# Designing a minibinder against an Acidilobus protein

The target is a dinitrogenase iron-molybdenum cofactor biosynthesis domain-containing protein from Acidilobus.

Target sequence: MRIAIFYGGQDFALQPLSRAEVLGIIDEEQKVVEQYENPAPEMGSQAAIEGLIELGAKAVIVRDDTLSQSEYKALKGQVKFMPTQLGNLYDVLEHLEEVKQGAKDQLEGLEQGESAQQES

Starting minibinder sequence: MIFKIKLDKVNEKEVFKYEKELQKILEEKGLDVKVFVIKVNGEYFLVLDPDDEEEKKVMEALEEFYKIIKSQ

Every structure and binding outcome here comes from prediction, and none has been measured.

## Phe36→Tyr

Suppose someone swapped in Phe36→Tyr on the binder's second strand. Would that be an upgrade for predicted binding? No, a large downgrade.

In the starting design, our first baseline, Phe36 rests against the target's helical residues Tyr90, Leu93 and Glu94. With tyrosine, the binder cannot be placed confidently. Only a hydroxyl is added, so burying a polar group here may be costly.

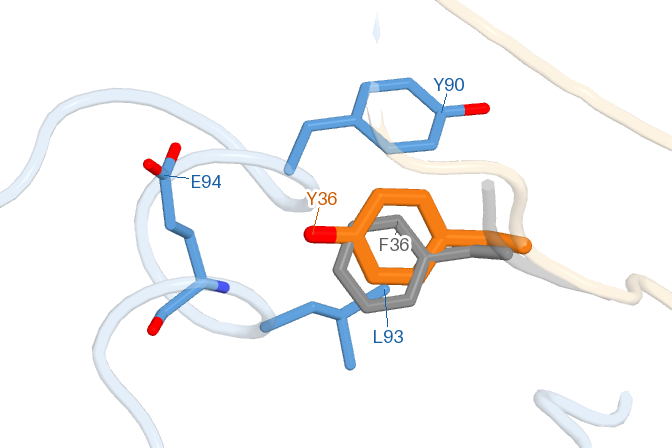
Phe36→Tyr beside target Tyr90, Leu93 and Glu94, with the old side chain gray, the new one orange and target residues blue. Dashes in these pictures mark polar contacts in a single prediction; the text follows the consensus of the predictions, so the two can differ.

## Ile38→Val

Can you say whether Ile38→Val raises predicted binding? It doesn't; it lowers it sharply.

Ile38, also on the second strand, lies against target Phe12. Valine is similarly branched but one carbon smaller, and this candidate has no reliable docking position. The shorter side chain probably leaves a hydrophobic space unfilled.

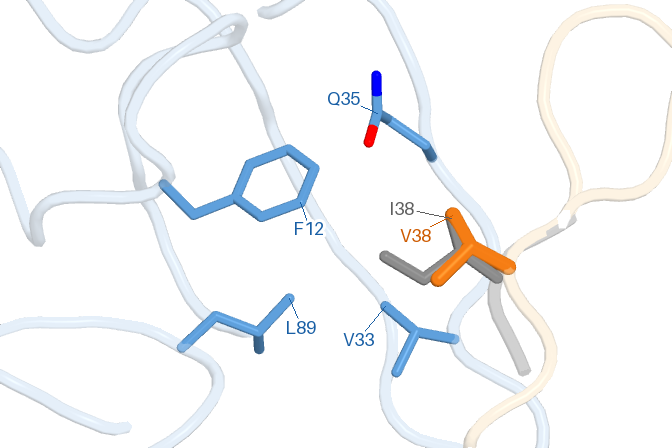
Ile38→Val with target Phe12, Val33, Gln35 and Leu89.

## Val40→Arg

Up, down or flat: how does Val40→Arg affect modelled binding? Down, a long way.

Further along that strand, Val40 meets target Gln35. Arginine replaces a compact, strand-favoring residue with a long, charged one, and no convincing complex emerges. Either size or charge could be responsible.

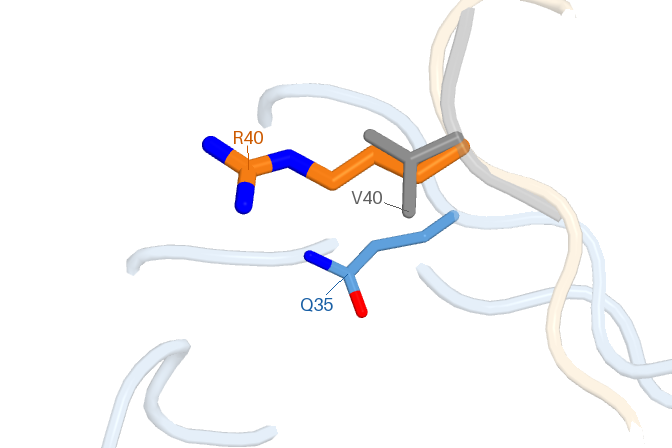
Val40→Arg near target Gln35, with the candidate laid onto the baseline's pose.

## Ile2→Phe

Suppose the change were Ile2→Phe. Would predicted binding get an upgrade? No, a downgrade.

Ile2, in the binder's opening loop, touches target Asp11 and Phe12. Phenylalanine keeps those neighbors and also reaches target Tyr90. The contacts do not explain the decline, but they show that touching more of the target need not help.

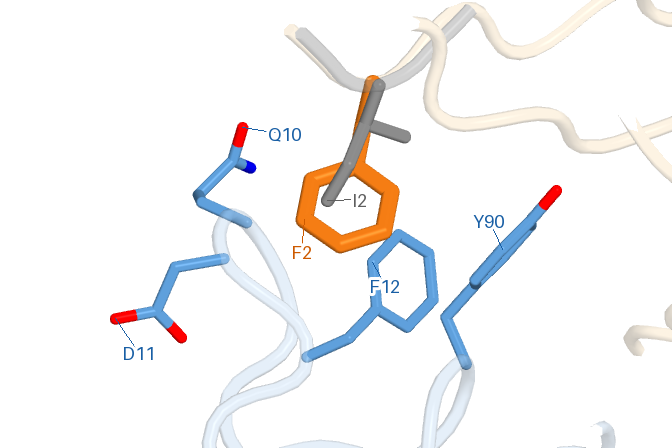
Ile2→Phe with target Gln10, Asp11, Phe12 and Tyr90.

## Leu48→Ala and Gln72→Asn

Do Leu48→Ala and Gln72→Asn together raise computed binding? They don't; they lower it.

Leu48, on the third strand, only grazes target Tyr90, and Gln72 at the binder's tail has no lasting target contact. With both changed, the binder's placement becomes uncertain. Losing leucine's bulk may loosen the binder's own fold, though neither change is tested alone.

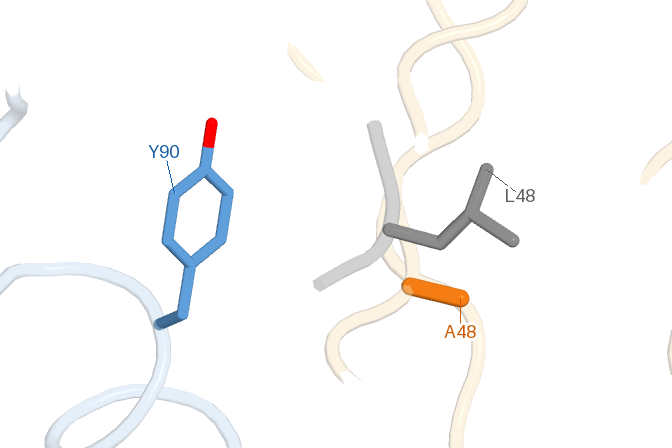
Leu48→Ala near target Tyr90.

## Asp49→Tyr

Does Asp49→Tyr send predicted binding up, send it down or leave it flat? It goes down.

Asp49 sits in the loop after the third strand, against target Tyr90. Tyrosine meets the same residue and finds no new partner. Pairing aromatic rings might sound attractive, but it brings no benefit here, and the contacts leave the loss unexplained.

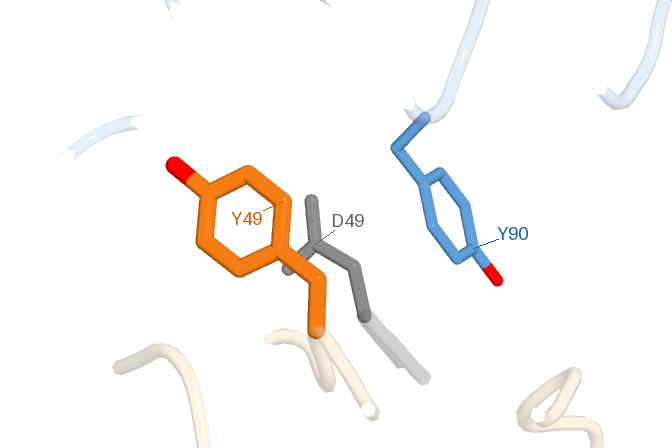
Asp49→Tyr beside target Tyr90.

## Ile38→Trp and Val47→Ile

Suppose someone combined Ile38→Trp with Val47→Ile. Would that be an upgrade for modelled binding? No, a steep downgrade.

Ile38 and the third strand's Val47 both lean on target Phe12. Enlarging both leaves no trustworthy bound arrangement. Crowding by tryptophan's double ring is a plausible cause, although this candidate cannot separate the changes.

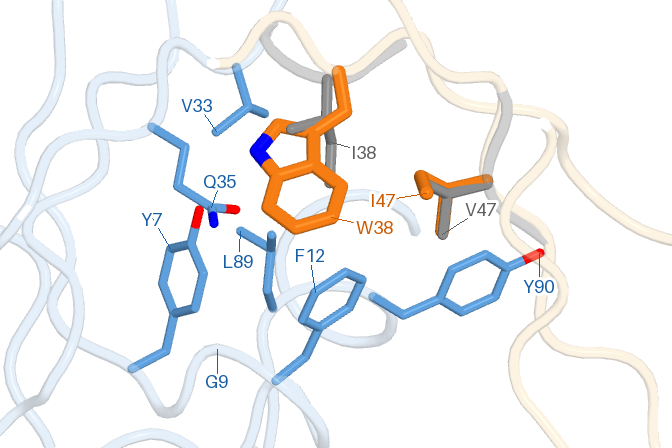
Ile38→Trp and Val47→Ile laid onto the baseline's pose, near target residues including Tyr7, Phe12, Val33 and Leu89.

## Ile38→Leu

Would you say Ile38→Leu raises predicted binding? It does, and this candidate becomes the baseline.

Leucine keeps the contact with target Phe12 and adds target Val33 and Gln35. Nearby, binder Phe36 gains target Val33 and Leu89 while leaving Glu94. Leucine is the same size as isoleucine but branches farther from the backbone, so shape seems to be what suits this largely hydrophobic patch.

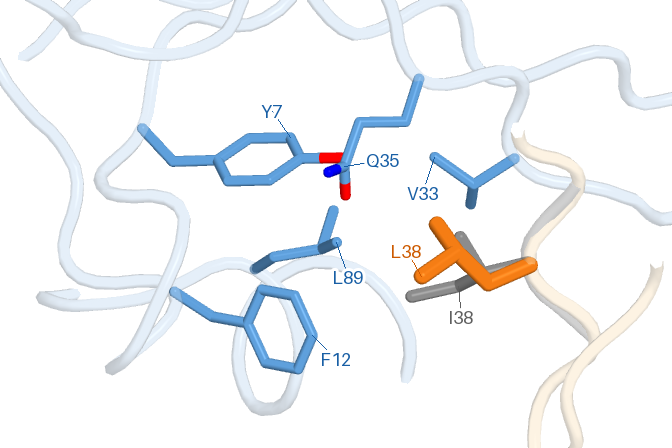
Ile38→Leu among target Tyr7, Phe12, Val33, Gln35 and Leu89.

## Phe16→Tyr and Leu38→Phe

Up, down or flat: what do Phe16→Tyr and Leu38→Phe do to expected binding? Roughly flat, so the baseline stays.

Phe16, in the binder's first helix, touches target Lys31 and Val32. Tyrosine instead lies against target Gln30 and hydrogen-bonds to its backbone. Phe38 keeps target Phe12 and Val33, exchanging Gln35 for Leu89 and Leu93.

Elsewhere, binder Lys4 gains contact with target Phe12 and a hydrogen bond to the backbone of target Gly9, while binder Phe36 trades target Val33 and Leu89 for Glu94. Gains and losses may cancel, so neither change is necessarily neutral alone.

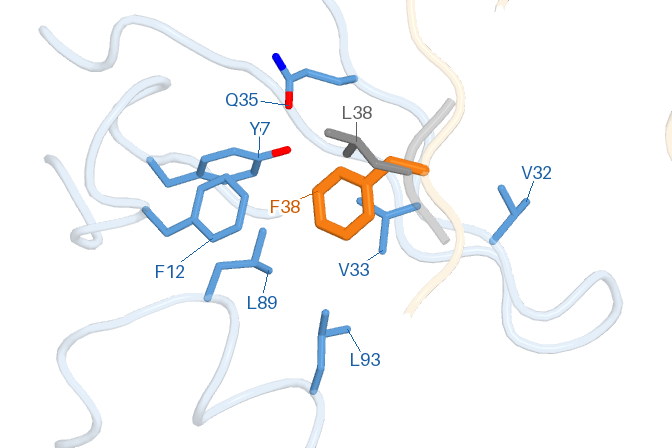
Leu38→Phe with target residues including Phe12, Val33, Gln35, Leu89 and Leu93.

## Lys39→Arg and Val47→Ile

Imagine swapping in Lys39→Arg and Val47→Ile. Is that an upgrade for predicted binding? Yes, an upgrade, and both are carried forward.

Lys39, on the second strand, pairs backbone to backbone with target Val33 and Gln35. Arginine preserves those hydrogen bonds, adds another to target Gln30, and lies along target Glu34 in a salt bridge. Ile47 touches target Phe12 as valine did.

Binder Phe36 exchanges target Val33 and Leu89 for Glu94, binder Ile2 leaves target Asp11, and binder Asp49 now sits near the similarly negative target Asp91. Arginine's new polar contacts could explain the gain, but the credit belongs to the pair.

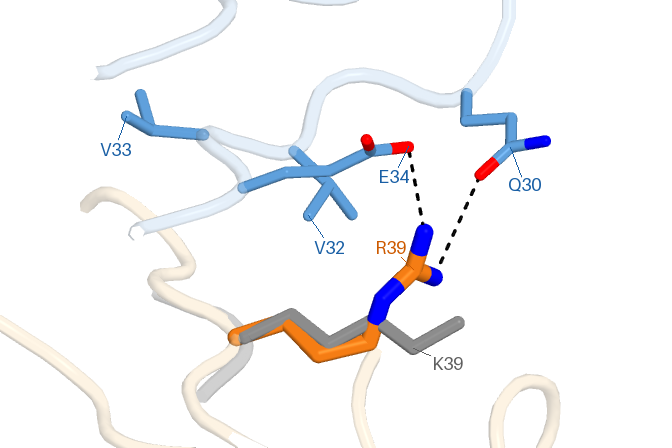
Lys39→Arg with target Gln30, Val32, Val33 and Glu34.

## Leu38→Phe and Ile47→Met

Can you tell whether Leu38→Phe with Ile47→Met raises computed binding? It doesn't; it lowers it greatly.

In this baseline, Leu38 touches target Val33 and Gln35, whereas phenylalanine touches Phe12, Val33 and Leu89. Met47 keeps target Phe12 and adds Tyr90, and binder Asp49 is no longer close to target Asp91. These contacts look reasonable and do not account for the drop.

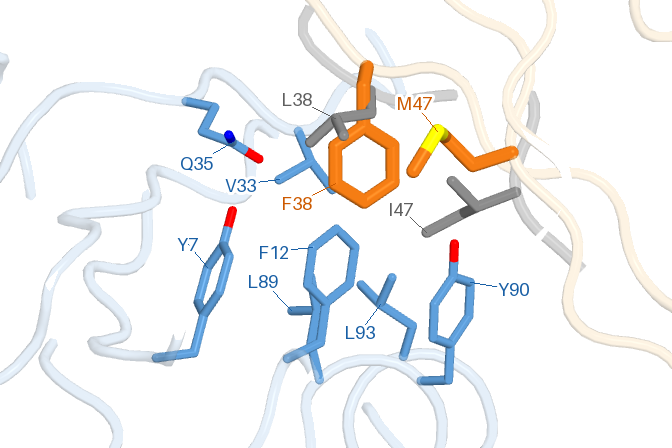
Leu38→Phe and Ile47→Met with target residues including Phe12, Val33, Gln35, Leu89 and Tyr90.

## Val37→Tyr

Is predicted binding up, down or flat after Val37→Tyr? Down, by a wide margin.

Val37, on the second strand, nestles against target Val32 and hydrogen-bonds through its backbone to that of target Val33. With tyrosine, no dependable binding position is found. A large ring may not fit where the binder's and target's strands run so close together.

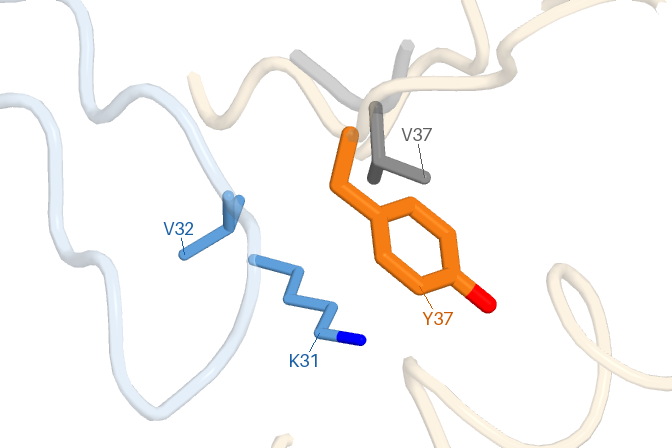
Val37→Tyr beside target Lys31 and Val32.

## Phe36→Glu and Leu38→Phe

Suppose a candidate carried Phe36→Glu and Leu38→Phe. Would that upgrade modelled binding? No, it is a downgrade.

Phe36 covers target Tyr90, Leu93 and Glu94, while Leu38 meets target Val33 and Gln35. After the changes, the binder docks differently and neither position holds a steady contact. Glutamate probably suits neither the hydrophobic surface nor the negative charge of target Glu94, though its effect is not isolated.

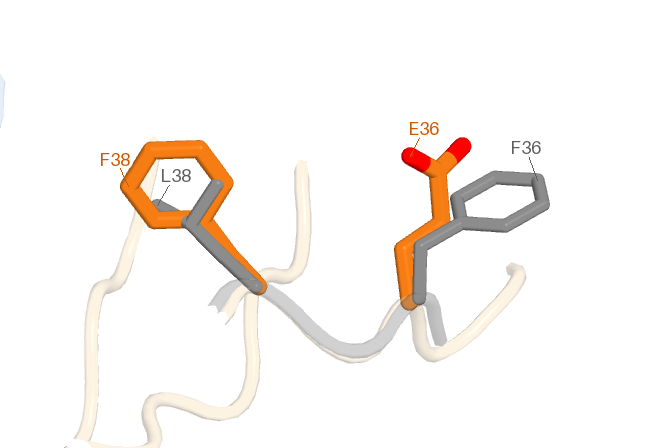
Phe36→Glu and Leu38→Phe, with the baseline binder laid onto the candidate's pose and no target residue near enough to draw.

## Val33→Ile

Does Val33→Ile, in a loop of the binder, raise predicted binding? It does, and it joins the baseline.

Both side chains only brush target Tyr90. The differences lie elsewhere: binder Ile2 gains target Tyr90, and binder Ile47 loses target Phe12. The extra carbon may adjust how the binder settles, but the contacts offer no clear explanation.

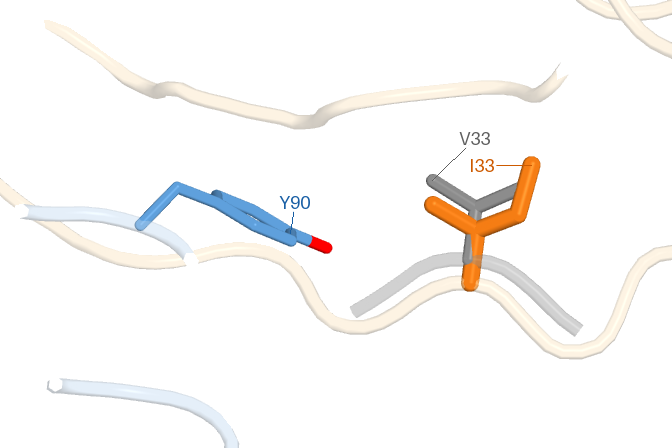
The binder's Val33→Ile near target Tyr90.

## Leu48→Ile

Up, down or flat: how does Leu48→Ile affect computed binding? Essentially flat, so leucine stays.

Either residue makes only glancing contact with target Tyr90. This third-strand position appears indifferent to where its side chain branches, unlike binder position 38, which presses directly on the target.

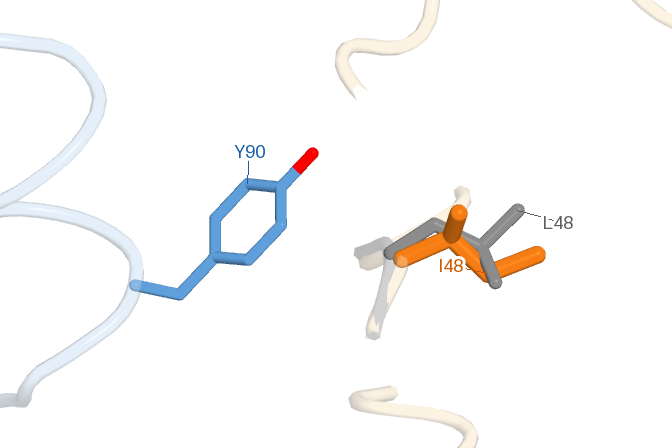
Leu48→Ile near target Tyr90.

## Asp49→Lys

Suppose someone put in Asp49→Lys. Would that be an upgrade for expected binding? Yes, an upgrade, and it makes a new baseline.

Aspartate lies against target Tyr90 with its negative charge close to target Asp91. Lysine keeps the contact with that ring and forms a salt bridge with Asp91. Turning repulsion into attraction is the likely reason. Since tyrosine fares worse here on the starting design, simply removing the charge may not be enough.

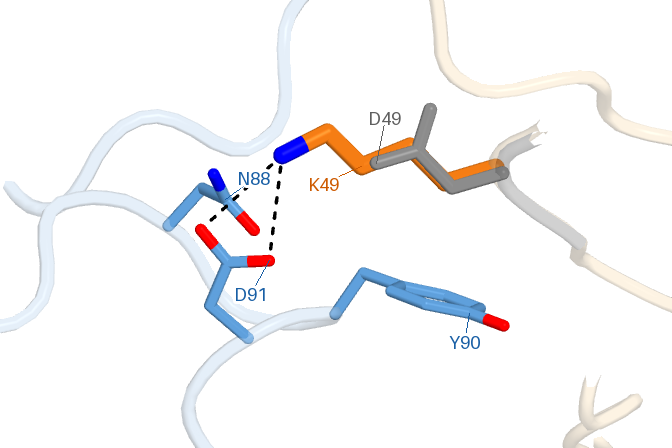
Asp49→Lys with target Asn88, Tyr90 and Asp91.

## Leu7→Met

Can you say whether Leu7→Met raises modelled binding? It doesn't; binding is about flat, and the change is left behind.

Neither residue at this binder loop position has a consistent target contact. Exchanging hydrophobic side chains of similar size presumably disturbs little.

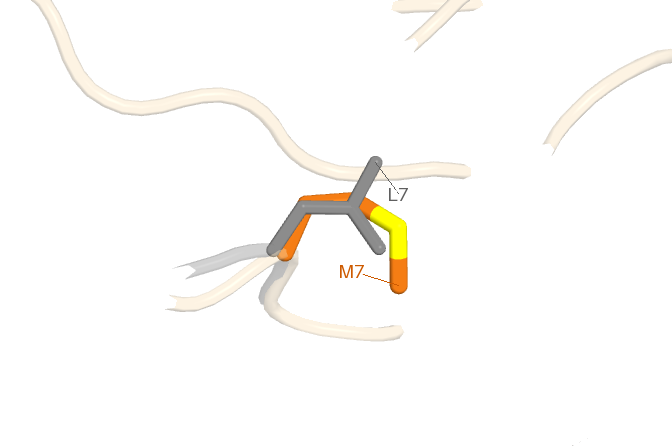
Leu7→Met, with no target residue close enough to draw.

## Val15→Ala

Up, down or flat: where does Val15→Ala take predicted binding? Flat, near enough, so valine remains.

Neither valine nor alanine at this spot in the first helix steadily touches the target. Binder Phe16 loses target Val32, and binder Arg39 loses its hydrogen bond to target Gln30, which suggests that those contacts contribute little.

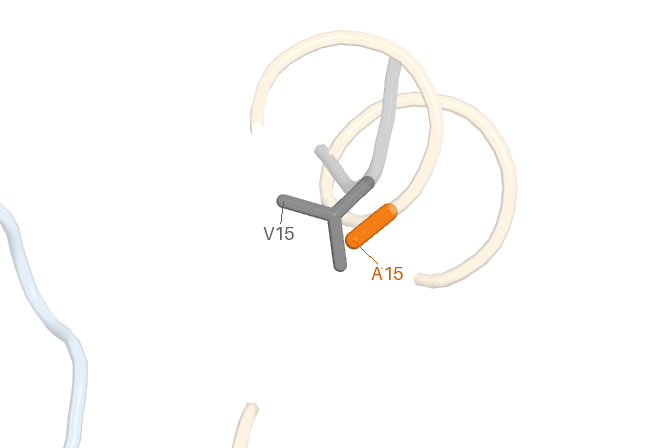
Val15→Ala, with no target residue within drawing distance.

## What the predictions favor

The best design carries Val33→Ile, Ile38→Leu, Lys39→Arg, Val47→Ile and Asp49→Lys. It is predicted to bind far better than the start, and its interface is modelled with confidence.

Final sequence: MIFKIKLDKVNEKEVFKYEKELQKILEEKGLDIKVFVLRVNGEYFLILKPDDEEEKKVMEALEEFYKIIKSQ

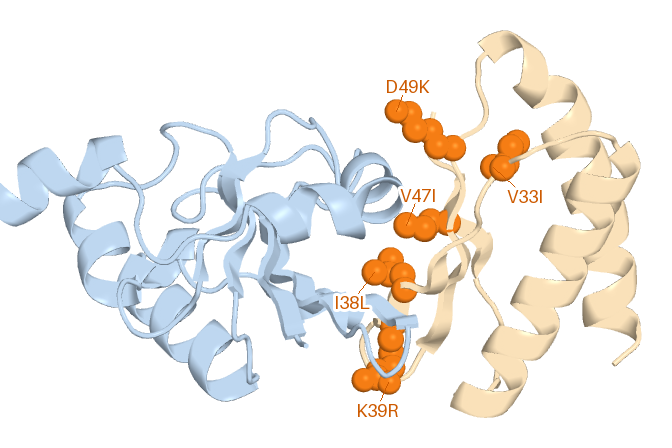
The whole final complex, with the target pale blue, the binder pale orange and the side chains that differ from the start as orange spheres.

The predictions favor a binder whose second strand, at positions 36 to 40, carries the interface and pairs its backbone with target Val33 and Gln35. Along it, they prefer phenylalanine at 36 against target Tyr90, Leu93 and Glu94, compact valines at 37 and 40, and leucine at 38 against target Phe12, Val33 and Gln35. Binder Ile2 and Ile47 add hydrophobic contact around target Tyr90, which also hydrogen-bonds to the backbone of binder Lys34.

They also favor positive side chains facing the target's acidic ones: Lys49 opposite target Asp91, and Arg39, tested only alongside Ile47, opposite target Glu34.

They argue against a polar group at binder position 36, tyrosine at 37 or 49, arginine at 40 and phenylalanine at 2. Position 38 appears to need a close fit: shrinking it is costly, and no candidate with an aromatic ring there, always paired with another change, improves predicted binding.